A methionine sat at the heart of this site, on a strand of the copper chaperone PCu(A)C from Rhodobacterales, with histidines and other methionines nearby and arginines farther out. The binder was a helical miniprotein of 67 residues. All structures and outcomes described here were computed rather than measured, with each design judged at its predicted interface.

Target sequence: MKEKILTGALAALLTFGGLSTPVAADSQEILVDDVWARATIGVSRPAAVYFTLRNTGGDAVKLIGFETTIAKRAEAHRLKIDANGISTMEPAGEILLRPGNDLVFEPGGLHIMLMGLQEPLVEGDSIQLDLLFDDGGRMPVNVRVRGIAARGPRN

Starting binder: DIEEIFEMIFDSLFTASLELSNEIIQIRFQRLKRSIKSSIDEGAEELLDALEAAYEDAIYYIYYKNR

A model of the two together, with the target as the first chain:
């Protein structure tokens, strides 16, 4: 069903016939899966959020920011471990998501660092995080809080 | 209690970070992980999960405080 084909841009044409909407800065078909975080003890330490994004659309988009009421700041960071086992962490900045690609946030790699938590993340709860894209799109996601020693979205 | 184990590991790593370089801490962490894998048959998986999680949080915290 082409429900996004509305009379908006073409209302002056006809009352019957095909409906089409402007395909301006409409968000790409971005799917999100496996959104999780580990529980925290208190609020004094940063937390990390993990997920997988899939761009099923035809155009690249950039993931440029994050918003949540649970923390004062949310930023993407990248953790790398070199051949000697030495970990380094750096801001990821804006991240390009090409058509047909997955972007994986997981322990040991990319994560969303939540800084200045307003309340502890409690196992079994959900929190909301908004993903912000360079096309003006805003994607709300629900983060499932897992156990303090969790290593993935389901274990 | 997994939370108690987690906090003991985190506090030990953070305390070590006050006197030792991050490189030395990471080397000691890898040695501890190997020792657990080689010495503990039952319950090692849960302990290793807590160790990895606490180490990860300690890295995030140290990075955050040092920026």

In the starting model, the binder's first helix lay against target I41, R45 and I148, and its second touched target I86 and S87. The third ran from target R151 and R38 to the patch around that central methionine, M89. Each variant was built on the current lead, initially the starting binder, and compared with it. Mutations always refer to the binder.

## Variant 1: positions 2, 3 and 53

With I2->V/E3->S/A53->L, computed binding went down sharply. Binder I2 and E3, in the first helix, had both rested on target I148, while A53, in the third, had fitted against target R38 and A149. The variant could not be placed on the target with confidence, so its new contacts were unknown. Leucine may have been too bulky for a space suited to alanine, or the shorter side chains may have uncovered I148. The three effects could not be separated, and none of the mutations was kept.

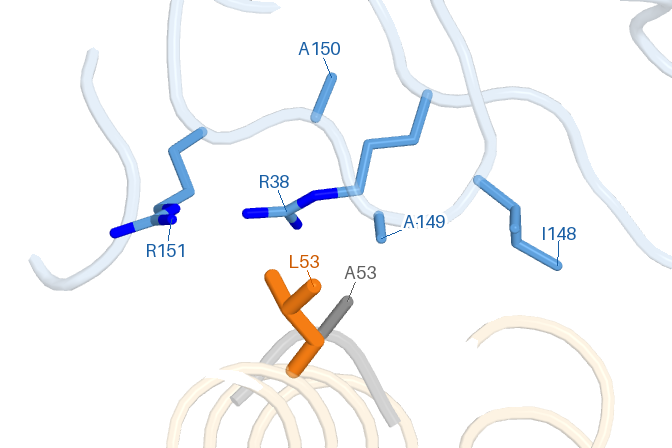
Binder A53->L near target R38, I148, A149 and R151, with the old side chain in gray, the new one in orange and target residues in blue. Throughout, dashed lines are the polar contacts of just the one model drawn; only those that persist from model to model count as bonds in the text.

## Variant 2: position 50

A50->G sent computed binding down by a large margin. Binder A50, in the third helix, had only grazed target A149, yet the glycine variant had no reliable bound arrangement. So faint a contact hardly explained the loss. Glycine makes a backbone more flexible and is a poor helix former, so the mutation may have unsettled the helix that carried much of the interface. Alanine stayed.

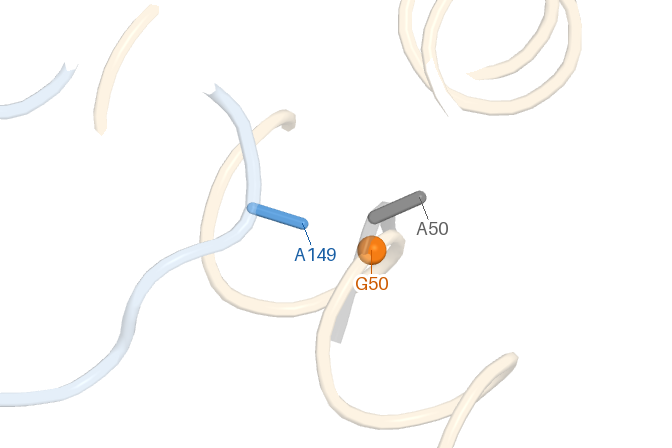
Binder A50->G beside target A149.

## Variant 3: position 49

After D49->Y, computed binding was essentially unchanged. The aspartate, in the third helix, had lain against target R151 without forming a salt bridge, and tyrosine lay against the same arginine. An aromatic ring can pair well with the flat guanidinium group, which may be why the negative charge was not missed.

Elsewhere, gains and losses appeared to balance. Binder Y55 found a hydrogen bond to target S87, for example, while binder E56 lost its bond to target Y50. The mutation was not carried forward.

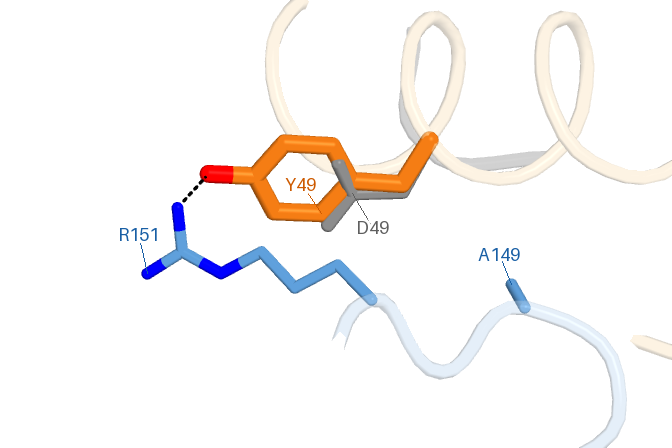
Binder D49->Y with target A149 and R151.

## Variant 4: position 3

Computed binding held about level with E3->Q. Binder E3 had packed against target I148, and the glutamine settled against target I41 instead. Both partners were hydrophobic, and glutamine has nearly the shape of glutamate, so the charge at this position probably mattered little. The current lead retained E3.

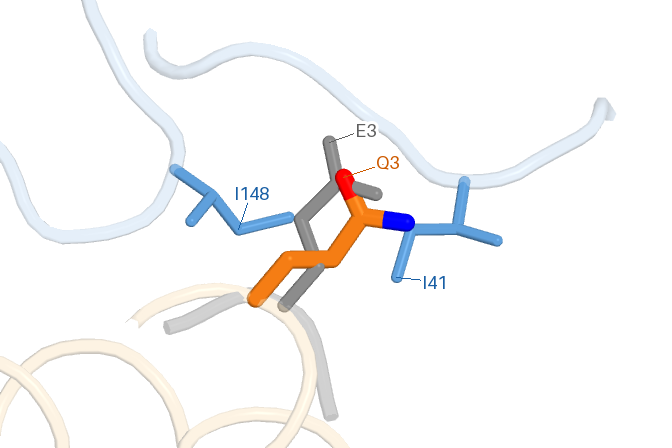
Binder E3->Q with target I41 and I148.

## Variant 5: positions 6, 56 and 64

The combination F6->I/E56->V/Y64->T drove computed binding far down. Binder F6 had covered target I148. Binder E56 had formed a salt bridge with target R38, hydrogen bonded to target Y50 and packed on target P107. At the end of the third helix, binder Y64 had rested on target P46 and M115.

No trustworthy complex emerged for this variant. All three replacements were smaller and branched at the beta carbon, which can cost both reach and helix stability. No single mutation could be blamed, and the set was dropped.

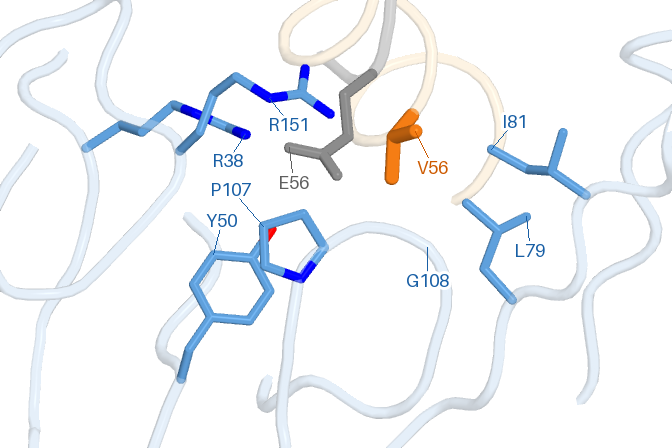
Binder E56->V among target R38, Y50, P107, G108 and R151.

## Variant 6: position 63

Y63->F brought computed binding down steeply. Binder Y63, late in the third helix, had packed against target H77 and M89, and with phenylalanine the model no longer settled on a dependable position for the binder. Only a hydroxyl had been removed, and it had shown no hydrogen bond to the target, so the contacts did not account for the size of the drop. The position may have needed the extra reach or some polarity on its ring. Tyrosine remained.

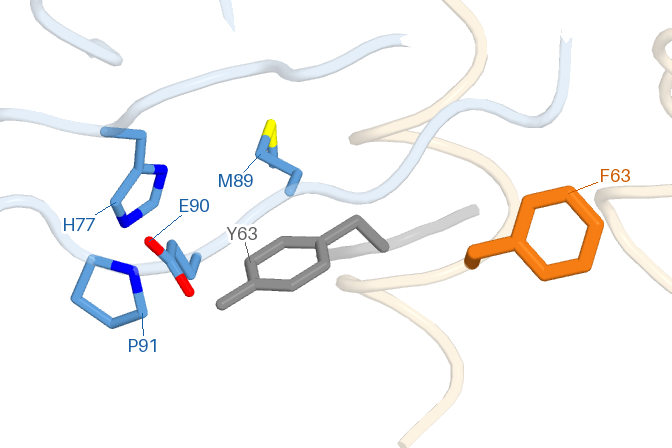
Binder Y63->F, laid onto the earlier design's pose, with target H77, M89, E90 and P91.

## Variant 7: positions 23, 55 and 57

Computed binding went down with E23->W/Y55->T/D57->Q. In the second helix, W23 packed on target I86 just as glutamate had, so the larger side chain found no new partner. In the third, T55 lost the light touch that tyrosine had made with target S87. Binder Q57 gave up the aspartate's salt bridge to target R38, instead lying against target R45 and hydrogen bonding to the backbone of target P46.

A new salt bridge joined binder R67 to target E75, but binder E56 lost its hydrogen bond to target Y50. The missing charge at 57 and the missing ring at 55 were both plausible causes. The current lead stood.

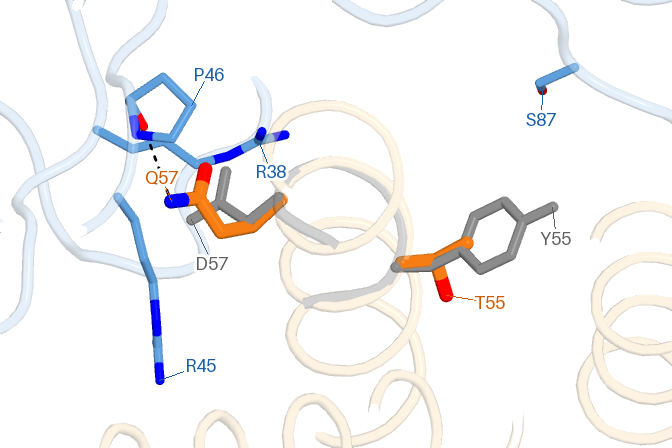
Binder D57->Q and Y55->T with target R38, R45, P46 and S87.

## Variant 8: position 6

With F6->Y, computed binding went up. Phenylalanine in the first helix had packed on target I148 alone, whereas tyrosine reached both I148 and I41. Binder E3 also came against target I41, although binder Q26 lost its hold on target S87.

No hydrogen bond appeared for the new hydroxyl. The likelier benefit was broader coverage of the target's isoleucines by a slightly longer ring system whose tip could tolerate water. This variant became the current lead.

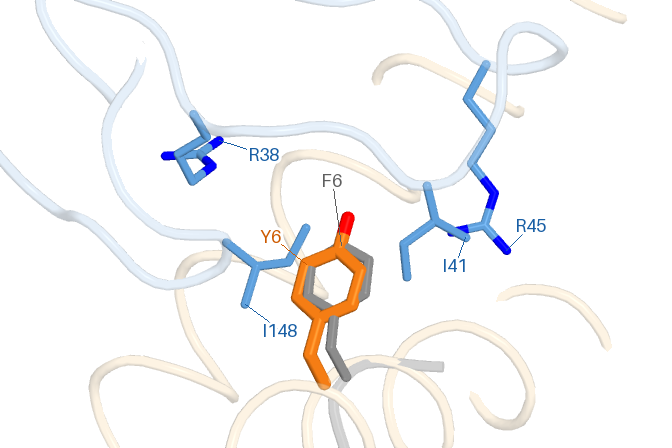
Binder F6->Y with target R38, I41, R45 and I148.

## Variant 9: position 63

Y63->W raised computed binding. In the current lead, binder Y63 had touched target H77, M89 and M113, and tryptophan kept H77 and M89. It gained no partner, so the contacts alone did not explain the improvement.

A broad indole can lie extensively against a histidine ring and a polarizable methionine sulfur. Tryptophan and tyrosine also both carry a polar group and extend farther than phenylalanine, which had fared badly here. Either feature might underlie the preference. W63 joined Y6 in the current lead.

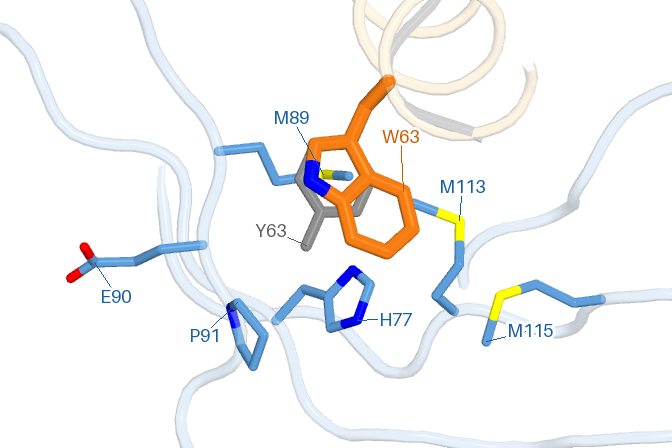
Binder Y63->W with target H77, M89, P91, M113 and M115.

## Variant 10: position 64

Computed binding fell a long way with Y64->G. The tyrosine had packed on target P46 and M115, while glycine merely brushed target M89. The damage spread: binder W63 came away from target H77 and M89, and binder E56 lost a hydrogen bond to the backbone of target G108.

The ring probably anchored this end of the helix on the proline and methionine, and glycine may have frayed the helix as well. The result was consistent with the earlier drop in the variant containing Y64->T. Y64 was retained.

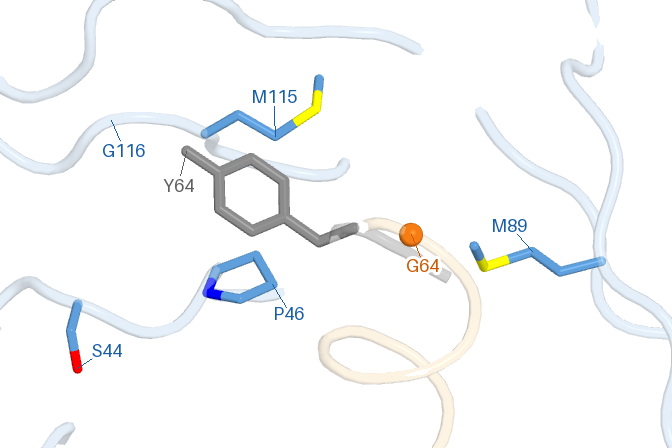
Binder Y64->G with target S44, P46, M89, M115 and G116.

## Variant 11: positions 3, 57 and 67

E3->Q/D57->F/R67->M took computed binding down. Binder Q3 kept the contact with target I41. Binder F57 packed on target R38 and A47 but could not replace the aspartate's salt bridge to R38. At the binder's tail, M67 removed a positive charge from beside target R73 and packed on R73 and M115. A salt bridge from binder D11 to target R45 also disappeared.

E3->Q had been neutral alone, and the change at 67 looked chemically helpful. Suspicion therefore fell on position 57, especially as the variant containing Q57 had also declined, though neither isolated it. All three mutations were set aside.

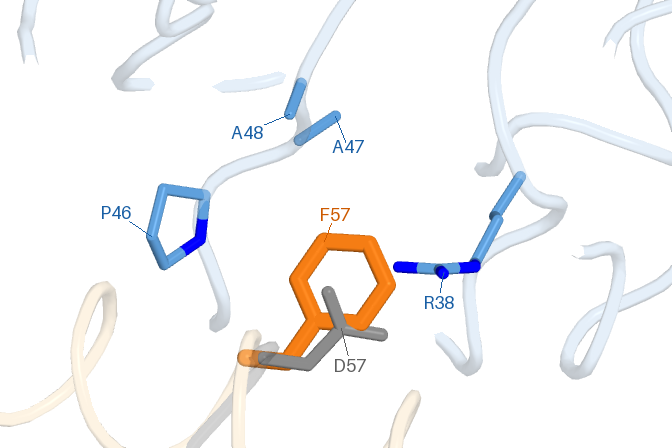
Binder D57->F with target R38, P46, A47 and A48.

## Variant 12: position 22

N22->Y left computed binding about where it was. The asparagine, in the second helix, had made only glancing contact with target I86, and tyrosine made no persistent contact with the target. A large side chain evidently fitted here, but in this setting it had nothing to rest on. The current lead kept N22.

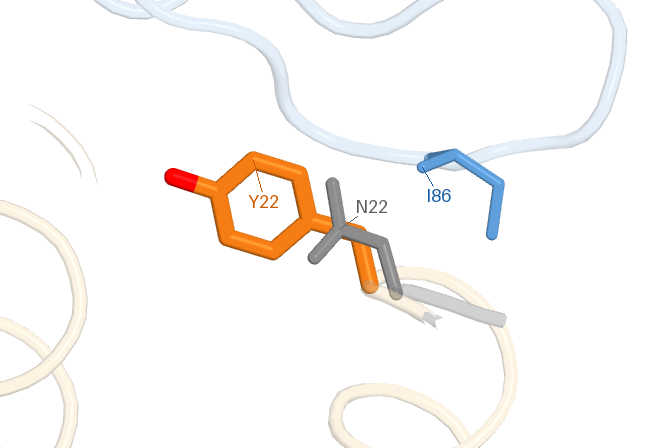
Binder N22->Y near target I86.

## Variant 13: positions 22, 59 and 60

Computed binding went up with N22->Y/I59->L/Y60->M. Binder Y60, in the third helix, had packed on target A48, M89, H111 and M113 and hydrogen bonded to target Y50. Methionine gave up that bond but kept the packing and extended it to target P46 and A47. Its flexible chain may have followed this largely nonpolar surface better than a rigid ring.

Binder L59 remained peripheral, brushing target S87 and M89 as well as L79, which isoleucine had grazed. Binder Y22 now packed on target T88 and M89. Since N22->Y alone had made no difference, the other mutations may have let its ring reach the target. The gain belonged to the combination, and all three entered the current lead.

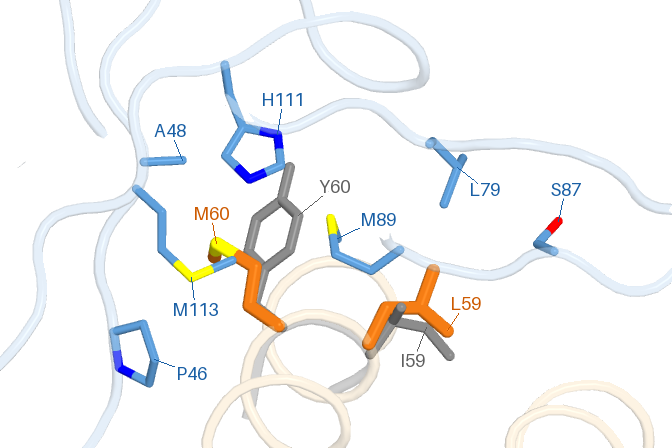
Binder Y60->M and I59->L with target P46, A48, L79, S87, M89, H111 and M113.

## Variant 14: positions 2, 40 and 56

For I2->V/I40->G/E56->H, computed binding showed no real change. Binder V2 only skimmed target I148 and A149, where isoleucine had packed. Position 40, in a binder loop, made no lasting target contact as either residue. Binder H56 stayed on target P107 but lost the glutamate's salt bridges to target R38 and R151.

Binder E45 formed a new salt bridge with target R151, perhaps offering some compensation. The tolerance of glycine in a loop contrasted with its cost in the third helix. These mutations were not adopted.

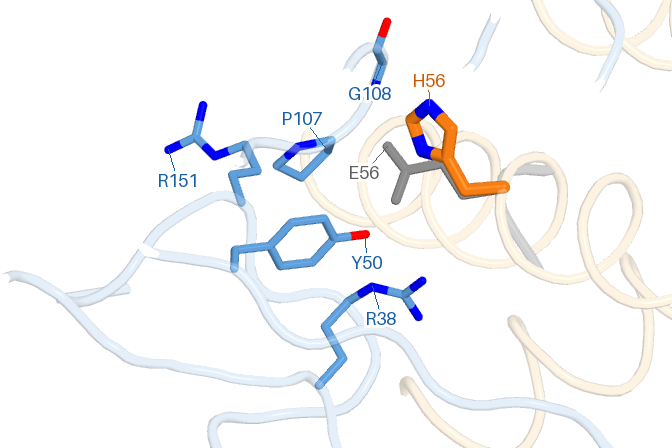
Binder E56->H with target R38, Y50, P107, G108 and R151.

## Variant 15: position 55

Y55->F lowered computed binding. Binder Y55 had just reached target S87, and phenylalanine had no stable target contact. Elsewhere, binder Y22 left target M89, I2 left target I148, and Q26 traded its hydrogen bond to the backbone of target G85 for packing on target I86 and S87.

The hydroxyl may have helped position the binder along this strand, although such a light contact was an incomplete explanation. Threonine at 55 had likewise lost touch with S87 in a variant that declined. Tyrosine was kept.

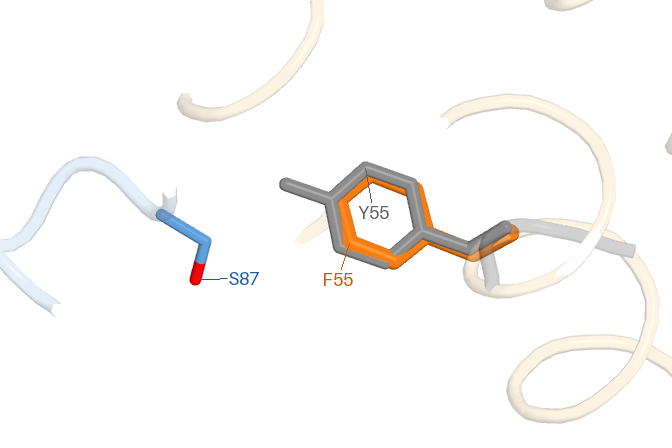
Binder Y55->F near target S87.

## Variant 16: position 56

On its own, E56->H left computed binding roughly steady. Histidine again preserved the packing on target P107 while surrendering the salt bridges to target R38 and R151, this time with no new contact elsewhere. Those bridges thus appeared dispensable in this design, perhaps because exposed ion pairs gain little over their interactions with water, and binder D57 still paired with R38. The current lead retained E56.

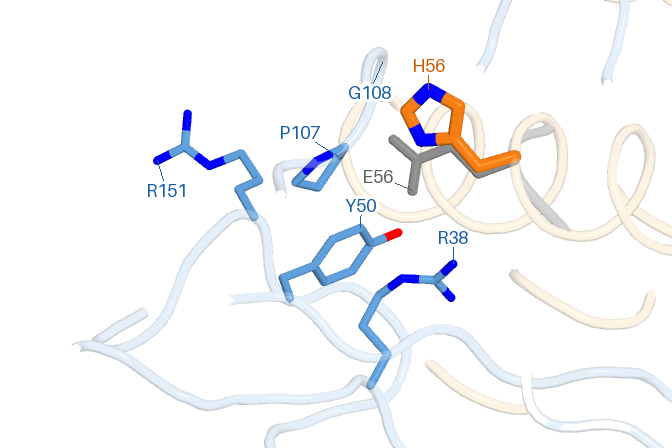
Binder E56->H, as a single mutation, with target R38, Y50, P107, G108 and R151.

## The final design and the target's preferences

The best design was variant 13, carrying F6->Y/N22->Y/I59->L/Y60->M/Y63->W. Its computed binding was far above that of the starting binder, and its interface was predicted with confidence.

Final binder: DIEEIYEMIFDSLFTASLELSYEIIQIRFQRLKRSIKSSIDEGAEELLDALEAAYEDALMYIWYKNR

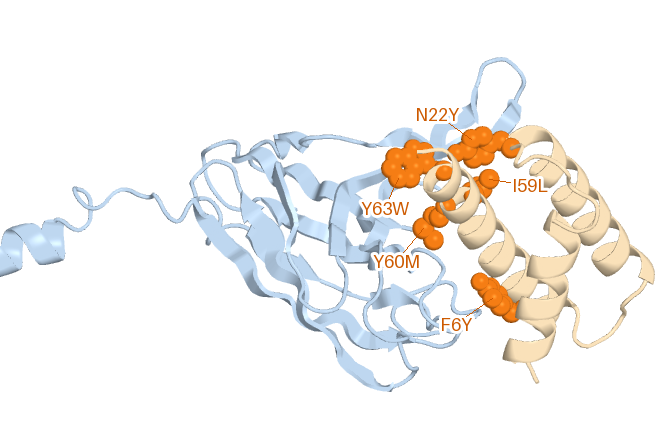
The whole final complex, with the target in pale blue, the binder in pale orange and the side chains that differ from the start as orange spheres.

The predictions favored large, well-fitted side chains over the target's methionine and histidine patch. Tryptophan was preferred at binder position 63, where it finally touched target H77, M89, P91, M113 and M115, and tyrosine at 64 covered target P46 and M115. Methionine at 60 spread from target P46 to H111 and M113, and was favored in company with binder Y22 and L59. At the other end of the site, tyrosine at binder position 6 spanned target I41 and I148.

Charge seemed to matter selectively. The models supported keeping binder D57 opposite target R38, though only through combined mutations, while positions 3, 49 and 56 each tolerated an uncharged replacement. They argued against phenylalanine in place of tyrosine at 55 or 63, against glycine at 50 or 64 in the third helix, and, less certainly, against bulk at 53.